Interviewer: An antibody meeting this site has to cover a helix that mixes greasy side chains with charged ones, along with a neighbouring strand and loop bearing arginines. The target is a DUF6566 domain-containing protein from Burkholderiaceae, possibly just one domain of it, and the binder is an Fv.

The target sequence is: MKTIRYRGYDIQPDCPYFDDIRRWGVRCLIRRSGHDGPQPEPATSQEFFGTEQEAIAAGIECARAMIDGHLDRGTGALVNLERF

The starting Fv is: VH: QVQLQQSDAELVKPGASVKISCKASGYIFIVLHMHWAKQKPEQGLEWIGYISPFSGRTKYNEKFKGKATLTADKSSSTAYMQLNSLTSEDSAVYFCKREDGDHWGQGTTLTVSS VL: DIQMTQSPASLSVSVGETVTITCRASENIDNDLAWYQQKQGKSPQLLVYAANKLFDGVPSRFSGSGSGTQYSLKINSLQSEDFGSYYCQHEYDYPYTFGGGTRLEIK

Folding the sequences together gives this model.
């Protein structure tokens, strides 16, 4: 899926499809923009959706919340991506 | 093919309200925030805010709180900006744009004439 | 609010010249900066994002540079289609303020 740029981070949707429940899970991968370095940080939720579009949108919202929390509070898992 | 089609130019009187639309096509509407900007000839561009078409959440430039109200309709893939209590200072071209900045609407000219 | 000071406000140049436009942020914006070109009567078009990443389809004569609070857009060997207005915008924190713009005119 297309990578989305948000506040200096790249958000890559990575939503799995679960055949047994016929639903999409919520997962995105977060990387610092323009950086090939460390492993991306995942953004996930416990929600499932009937369409890929909804799962992608929910995943991106989760990722934005992580990025906002990190930038506005200065701590959290995304600190591991702050290498220059 | 991504398109952002805005509503036609408006000529209104002071104190009125106007609602500008931005119809999206060619991409998944609910995935990206829709941003809005104001442009006056001598003052350049100002960021107004954004809306998430997925959740309905908004963020506003403090300067435009109370002036602008952002909404979106998933079923029609259309974002809206309502401007209230219009004055001559609100005369400008207003743009919608996708979050990534790679696509902008064509602009909607608002003229507030006393 | 982060203020973006863009200079020069206007510039008269000839085809073939090299131009540099600058934006200064009032505080660190960590390369979260975009450059836009706007032709008269048209919408802005993205040139550069993340301070130095050229958007797809933009000619290689455009380049962005800078870090921290100081950023530049460089246009090598100007073409006739490059005349118009240029704006920077940061995306580091709300509000996402624009620079005041640079009008690039034919000398």
């Amino acid at each position: 899926m297309k990578t989305i740029r948000y506040r200096g981070y790249d958000i890559q949707p990575d939503c799995p499809y679960f055949d047994d429940i016929r639903r999409w899970g919520v997962r995105c991968l977060i990387r610092r923009s323009g950086h090939d370095g460390p492993q991306p940080e995942p953004a996930t939720s416990q929600e499932f959706f009937g369409t890929e579009q909804e799962a992608i949108a929910a995943g991106i919202e989760c990722a934005r919340a992580m990025i906002d929390g990190h930038l506005d509070r200065g701590t959290g898992a995304l600190v591991n991506l702050e290498r220059f | 093919q991504v398109q952002l089609q805005q509503s036609d130019a408006e000529l209104v009187k002071p104190g009125a309200s106007v609602k500008i639309s931005c119809k999206a096509s060619g991409y998944i509407f609910i995935v990206l925030h829709m941003h809005w900007a104001k442009q006056k000839p001598e003052q350049g561009l100002e960021w107004i805010g954004y809306i998430s078409p997925f959740s309905g959440r908004t963020k506003y430039n403090e300067k435009f709180k109370g002036k602008a109200t952002l909404t979106a309709d998933k079923s029609s893939s259309t974002a809206y900006m309502q401007l209230n209590s219009l004055t001559s200072e609100d005369s400008a071209v207003y743009f919608c744009k996708r979050e990534d900045g790679d696509h902008w609407g064509q602009g909607t000219t608002l003229t507030v004439s006393s | 609010d982060i203020q973006m000071t863009q200079s020069p406000a206007s510039l008269s140049v000839s085809v073939g010249e090299t131009v540099t436009i600058t934006c200064r942020a009032s505080e660190n914006i960590d390369n979260d900066l975009a450059w836009y070109q706007q032709k008269q009567g048209k919408s802005p078009q993205l040139l550069v994002y993340a301070a130095n990443k050229l958007f797809d389809g933009v000619p290689s004569r455009f380049s962005g540079s800078g870090s921290g609070t100081q950023y530049s857009l460089k246009i090598n060997s100007l073409q006739s289609e490059d005349f118009g207005s240029y704006y920077c915008q940061h995306e580091y924190d709300y509000p996402y303020t624009f620079g005041g713009g640079t009008r690039l005119e034919i000398k």

How should we read the results?

Designer: All structures and effects are computed predictions, unconfirmed by experiment. Each trial is compared with the parent, the best design so far. HC and LC mark the binder's heavy and light chains, each numbered sequentially.

Interviewer: What does HC p.Ser52Asn, in CDR-H2, do?

Designer: It is expected to leave affinity about the same. The serine hydrogen-bonds to target Glu61, whereas asparagine only grazes Glu61 and Arg64. HC Arg57 gains a salt bridge to Glu61, which may compensate. The parent stays.

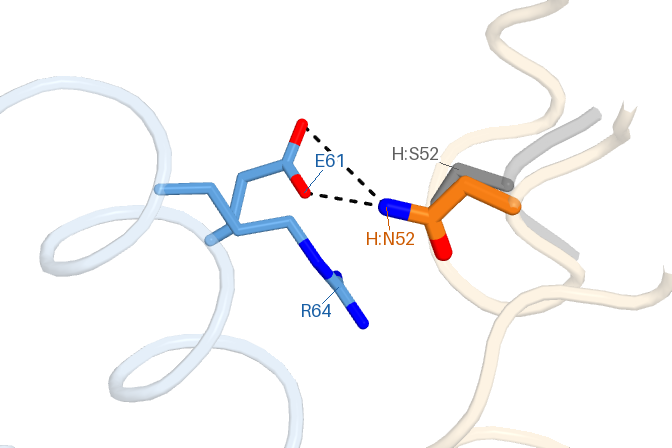
HC p.Ser52Asn is shown near target Glu61 and Arg64, with the old side chain gray, the new one orange and target residues blue. Dashes in these pictures mark polar contacts in a single prediction; the discussion ignores those that don't recur across predictions.

Interviewer: What about HC p.Val31Tyr in CDR-H1 together with LC p.Asp30Phe in CDR-L1?

Designer: The pair is expected to enhance affinity greatly, and both enter the parent. HC Val31 rests only on target Ile56. Tyrosine spreads across Met1, Gln53, Ile56, Ala57 and Ile60, a largely nonpolar patch suited to a ring, and its backbone hydrogen-bonds to Arg64. LC position 30 trades a salt bridge with target Arg32 for a backbone hydrogen bond, and sheds a negative charge near target Glu82. Either mutation could contribute.

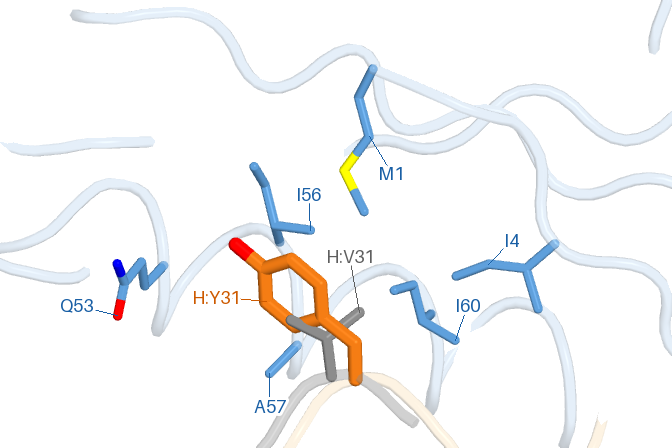
HC p.Val31Tyr is shown with target Met1, Ile4, Gln53, Ile56, Ala57 and Ile60.

Interviewer: And removing that tyrosine's hydroxyl, with HC p.Tyr31Phe?

Designer: Predicted affinity hardly moves. Phenylalanine covers the same target residues and keeps the backbone bond to Arg64, so the hydroxyl appears dispensable. The parent retains tyrosine.

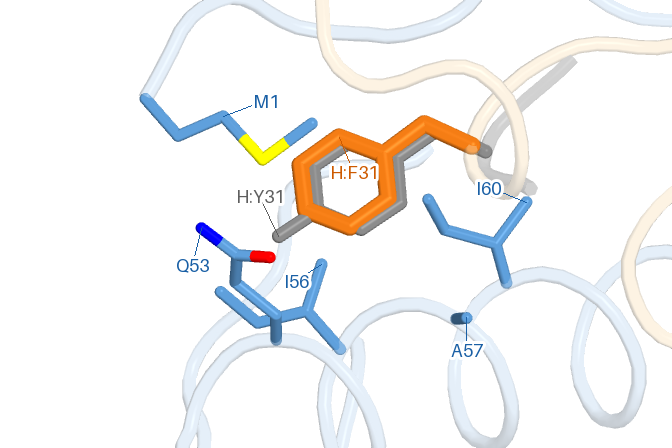
HC p.Tyr31Phe is shown with target Met1, Gln53, Ile56, Ala57 and Ile60.

Interviewer: How does HC p.Glu99Thr, in CDR-H3, fare?

Designer: It is expected to reduce affinity, so glutamate stays. HC Glu99 forms a salt bridge with target Arg64, while the short, neutral threonine merely brushes Arg5 and Arg64. The backbone bond from HC Asp100 to target Arg5 is also among the losses. The charge pair probably helps seat this loop.

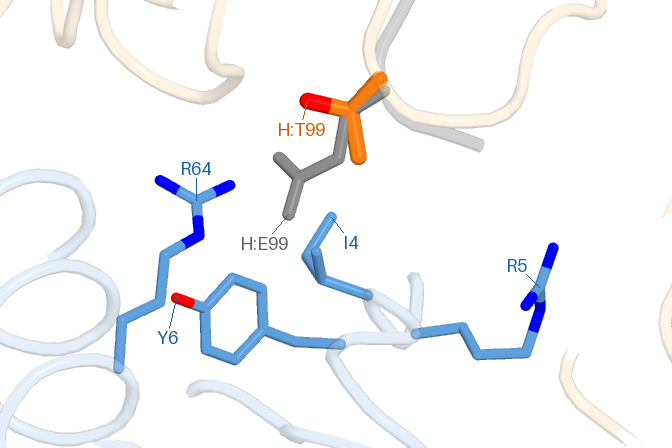
HC p.Glu99Thr is shown with target Ile4, Arg5, Tyr6 and Arg64.

Interviewer: Suppose CDR-H1 takes both HC p.Ile30Gln and HC p.Tyr31Gly?

Designer: Together they are expected to reduce affinity sharply, and neither is kept. HC Ile30 sits against target Ala57, which the polar glutamine scarcely reaches. Glycine preserves the backbone bond to target Arg64 but gives up all the ring's packing. Uncovering the nonpolar patch is a likely cost, though the two effects cannot be separated.

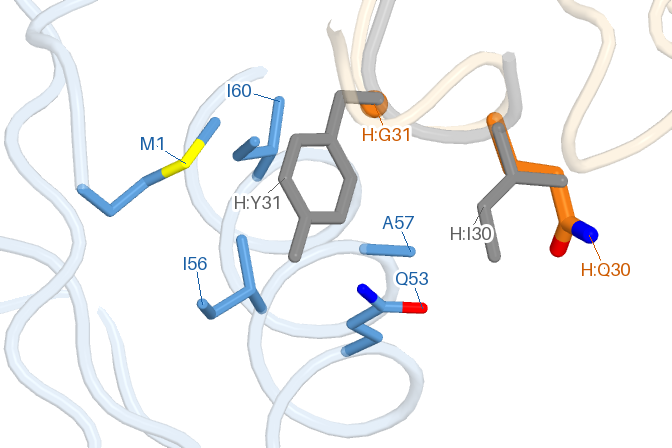
HC p.Tyr31Gly and HC p.Ile30Gln are shown with target Met1, Gln53, Ile56, Ala57 and Ile60.

Interviewer: What if the tyrosine moves along the loop, through HC p.Tyr31Val and HC p.His33Tyr?

Designer: This combination is expected to reduce affinity, and the parent stands. Valine reaches only target Ile56 and Ala57, without the backbone bond to Arg64. HC Tyr33 lies against target Glu61 and Arg64 but lacks the histidine's hydrogen bond to Arg64. Either loss could be responsible.

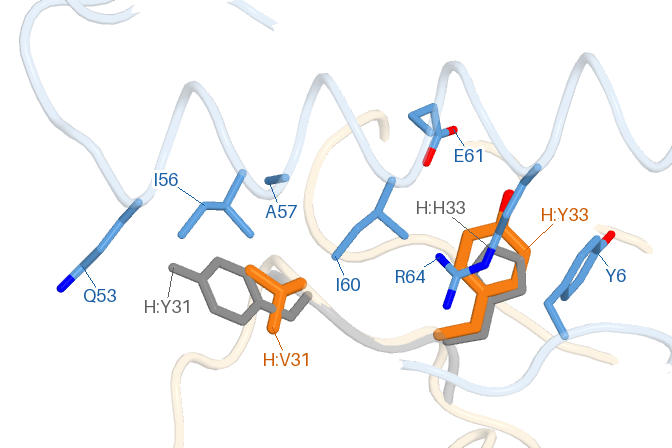
HC p.Tyr31Val and HC p.His33Tyr are shown with target Tyr6, Gln53, Ile56, Ala57, Ile60, Glu61 and Arg64.

Interviewer: What comes of HC p.Ile28Arg, earlier in CDR-H1?

Designer: Lower affinity is expected, so isoleucine remains. Both side chains lean on target Gln53, and the contacts offer no clear explanation. The arginine does bring a charge without finding a salt-bridge partner.

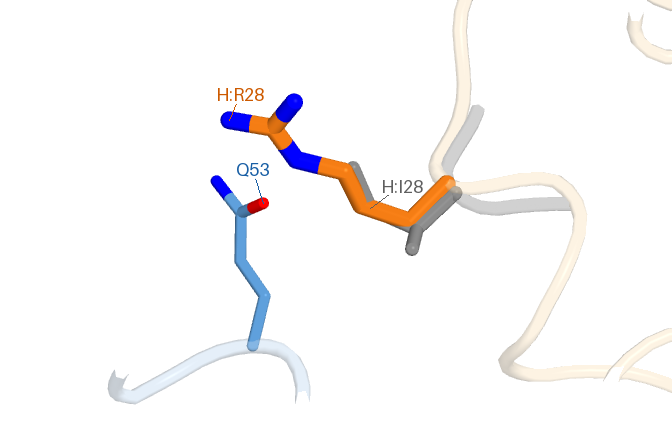
HC p.Ile28Arg is shown beside target Gln53.

Interviewer: And HC p.Phe54Ile, in CDR-H2?

Designer: That mutation is expected to reduce affinity and is not carried forward. The phenylalanine lies over target Ala57, Ala58 and Glu61, while isoleucine misses Ala58. Alanines leave a shallow surface on a helix, which a broad ring probably covers better than a branched chain.

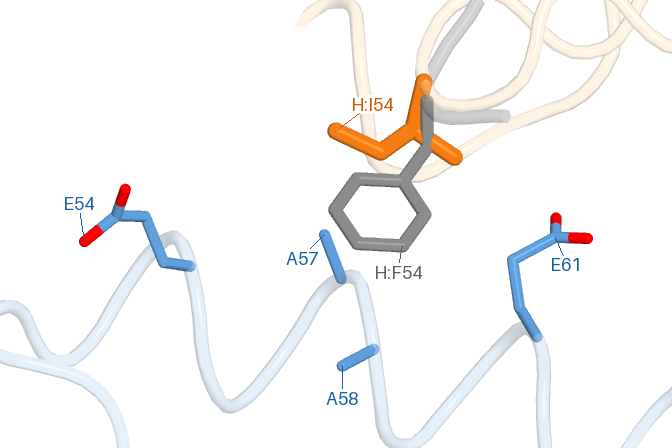
HC p.Phe54Ile is shown with target Glu54, Ala57, Ala58 and Glu61.

Interviewer: On the light chain, what does LC p.Phe30Tyr do?

Designer: No real change in affinity is expected. The backbone bond to target Arg32 goes, and tyrosine makes only glancing contact there, which suggests that bond contributes little. Phenylalanine stays.

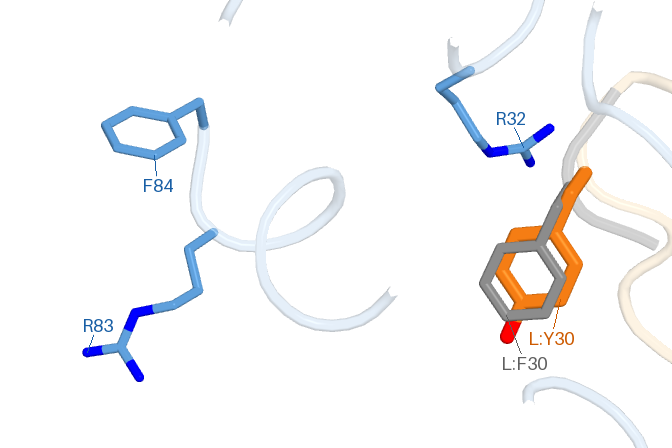
LC p.Phe30Tyr is shown with target Arg32, Arg83 and Phe84.

Interviewer: How about HC p.Leu32Ser, in CDR-H1?

Designer: A large drop in affinity is expected, so the parent keeps leucine. HC Leu32 packs against target Ile4 on the strand. Serine loses that contact and just skims Arg64, and HC Asp100 comes against Ile4 while losing its backbone bond to Arg5. A small polar group seems a poor partner for this isoleucine.

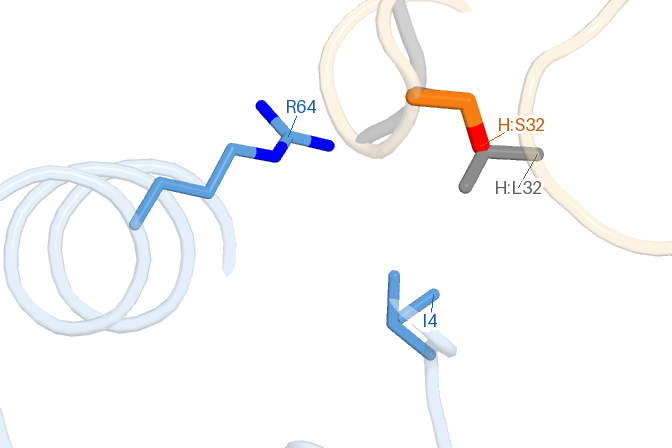
HC p.Leu32Ser is shown with target Ile4 and Arg64.

Interviewer: What happens with a change of isomer, HC p.Ile28Leu?

Designer: It is expected to reduce affinity and is set aside. Leucine still meets target Gln53, so the contacts leave this unexplained. Since arginine also falls short, isoleucine's branching next to the backbone may matter, but that is a guess.

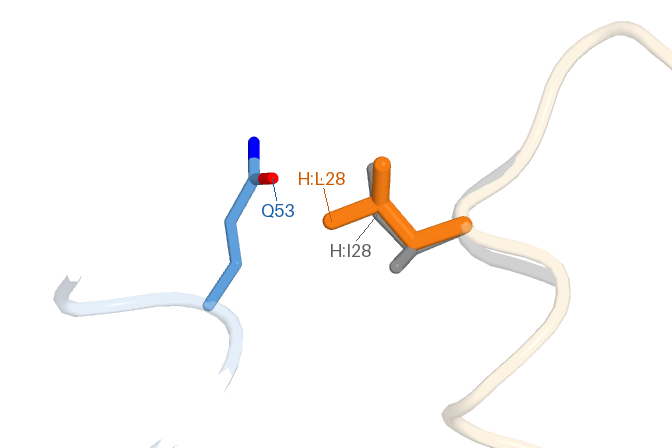
HC p.Ile28Leu is shown beside target Gln53.

Interviewer: And a positive charge in CDR-H2, HC p.Ser52Arg?

Designer: It is expected to reduce affinity substantially, and serine remains. Arginine replaces the hydrogen bond to target Glu61 with salt bridges to Glu61 and Asp68, so the contacts alone look attractive. Given that asparagine is tolerated, arginine may be too bulky, or too costly to strip of water close to target Arg64.

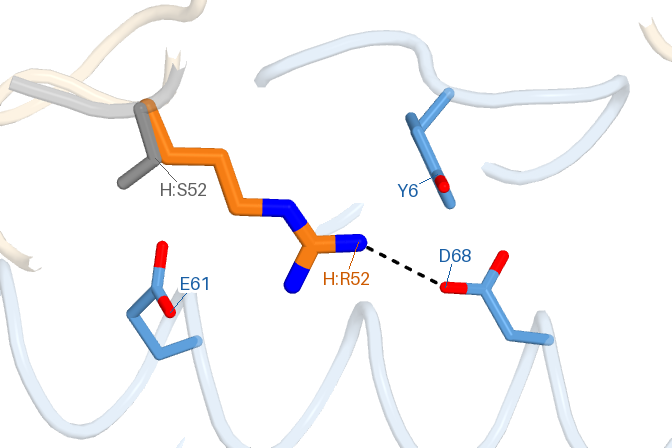
HC p.Ser52Arg is shown with target Tyr6, Glu61 and Asp68.

Interviewer: What does HC p.Asp100Asn do in CDR-H3?

Designer: This one is expected to enhance affinity, and it joins the parent. The aspartate bonds to target Arg5 through its own backbone, with no salt bridge. Asparagine hydrogen-bonds to the backbone of Arg5 and packs against that residue. A neutral amide can donate as well as accept hydrogen bonds and is easier to bury, which may suit the strand's edge.

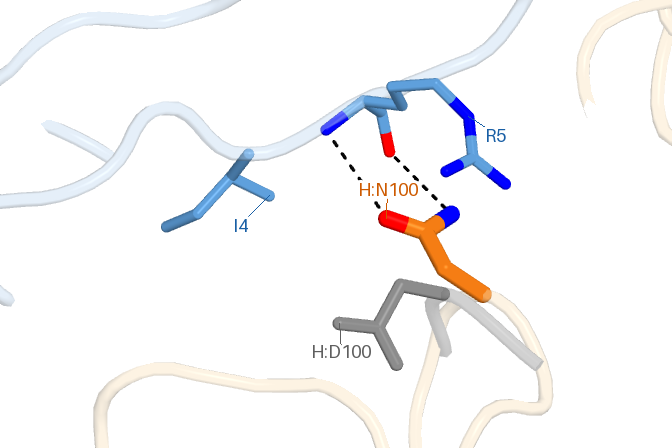
HC p.Asp100Asn is shown with target Ile4 and Arg5.

Interviewer: How does HC p.Leu32Tyr compare with that parent?

Designer: Tyrosine is expected to enhance affinity, so it is carried forward. Like leucine, it sits against target Ile4, and no new partner explains the gain. The order of serine, leucine and tyrosine suggests that a larger nonpolar surface fills this space better.

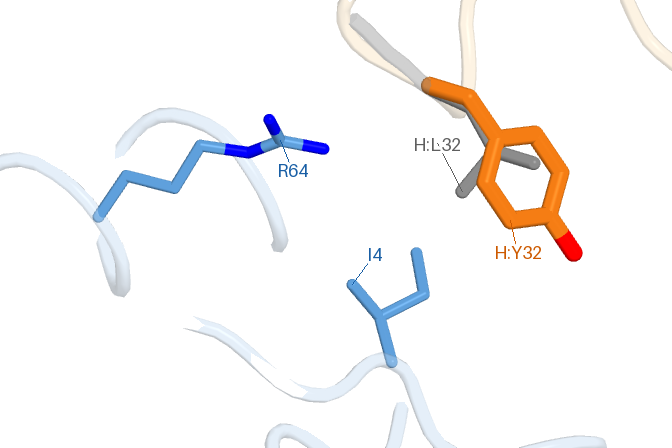
HC p.Leu32Tyr is shown with target Ile4 and Arg64.

Interviewer: In CDR-L3, what about LC p.Tyr94Trp with LC p.Tyr96Phe?

Designer: Affinity is expected to stay roughly level, and neither is adopted. LC Tyr94 hydrogen-bonds to target Tyr6 and rests on Arg7, while tryptophan packs against both, perhaps making up for the lost bond. LC position 96 has only marginal contact with either ring.

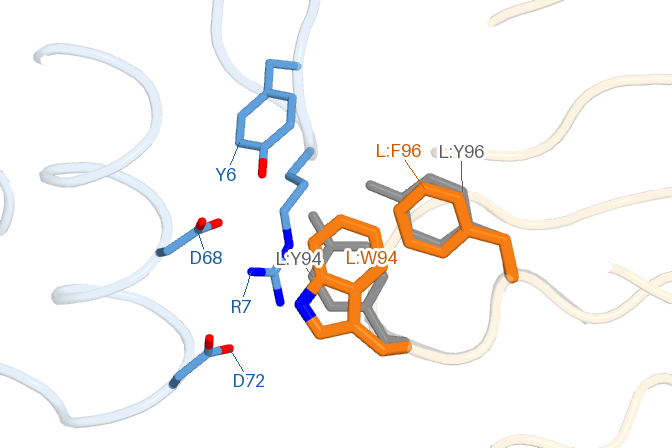
LC p.Tyr94Trp and LC p.Tyr96Phe are shown with target Tyr6, Arg7, Asp68 and Asp72.

Interviewer: And the framework mutation LC p.Tyr49Ser?

Designer: It is expected to make little difference to affinity. In this parent the tyrosine only grazes target Arg5, and serine has no consistent contact, so there seems little to lose. Tyrosine stays.

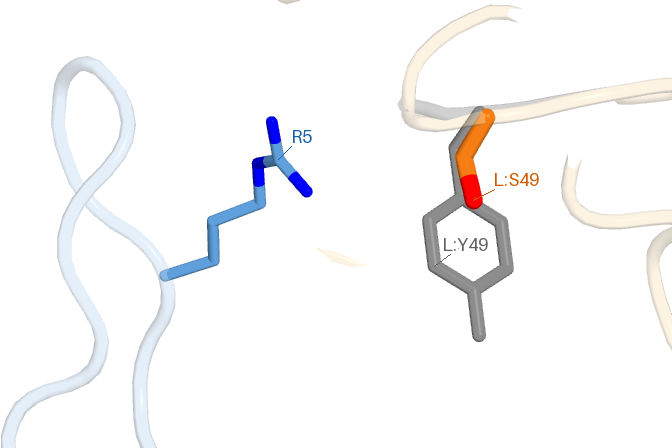
LC p.Tyr49Ser is shown near target Arg5.

Interviewer: What follows from HC p.Asn100Gly?

Designer: Glycine is expected to reduce affinity, so asparagine is retained. Both the packing on target Arg5 and the bond to its backbone disappear. This suggests that asparagine contributes through its own side chain, beyond simply removing aspartate's charge.

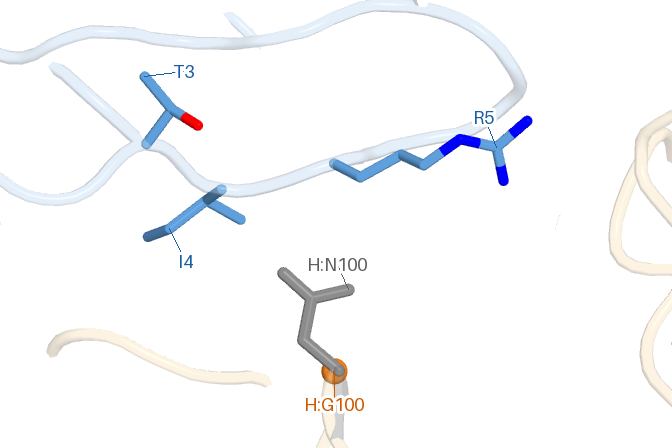
HC p.Asn100Gly is shown with target Thr3, Ile4 and Arg5.

Interviewer: Which design comes out best overall?

Designer: It carries HC p.Val31Tyr, HC p.Leu32Tyr, HC p.Asp100Asn and LC p.Asp30Phe. Together they are expected to enhance affinity greatly over the start, and the interface is predicted with confidence.

Its sequence is: VH: QVQLQQSDAELVKPGASVKISCKASGYIFIYYHMHWAKQKPEQGLEWIGYISPFSGRTKYNEKFKGKATLTADKSSSTAYMQLNSLTSEDSAVYFCKRENGDHWGQGTTLTVSS VL: DIQMTQSPASLSVSVGETVTITCRASENIFNDLAWYQQKQGKSPQLLVYAANKLFDGVPSRFSGSGSGTQYSLKINSLQSEDFGSYYCQHEYDYPYTFGGGTRLEIK

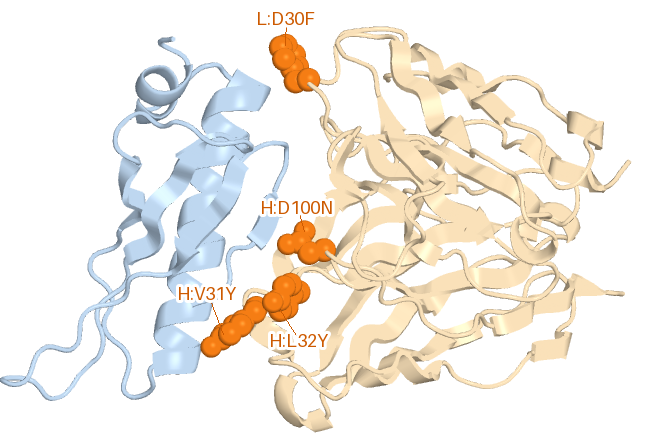
The final complex is shown with the target pale blue, the binder pale orange and side chains that differ from the start as orange spheres.

Interviewer: So what does this target want from a binder?

Designer: The predictions favor aromatic cover from the heavy chain. That means tyrosine or phenylalanine at HC 31 over target Ile56, Ala57 and Ile60, tyrosine at HC 32 against target Ile4, and phenylalanine at HC 54 over the helix's alanines. Isoleucine is preferred at HC 28, beside target Gln53.

Around that core, they favor an acid at HC 99 for target Arg64, an amide at HC 100 for the backbone of target Arg5, and a compact polar residue at HC 52 near target Glu61. HC Ile30 and His33 also contact the helix, though neither is varied alone.

The light chain meets target Tyr6, Arg7 and Gly8 through LC Asp32, Tyr92, Asp93 and Tyr94, and tolerates the swaps tried at LC 30, 49, 94 and 96 once the first pair of mutations is in place. LC Phe30 has no steady contact in the final model, so its own contribution is uncertain.

The predictions argue against stripping side chains from the nonpolar core, shrinking HC 99 or 100, and placing arginine at HC 28 or 52, even where it forms new salt bridges.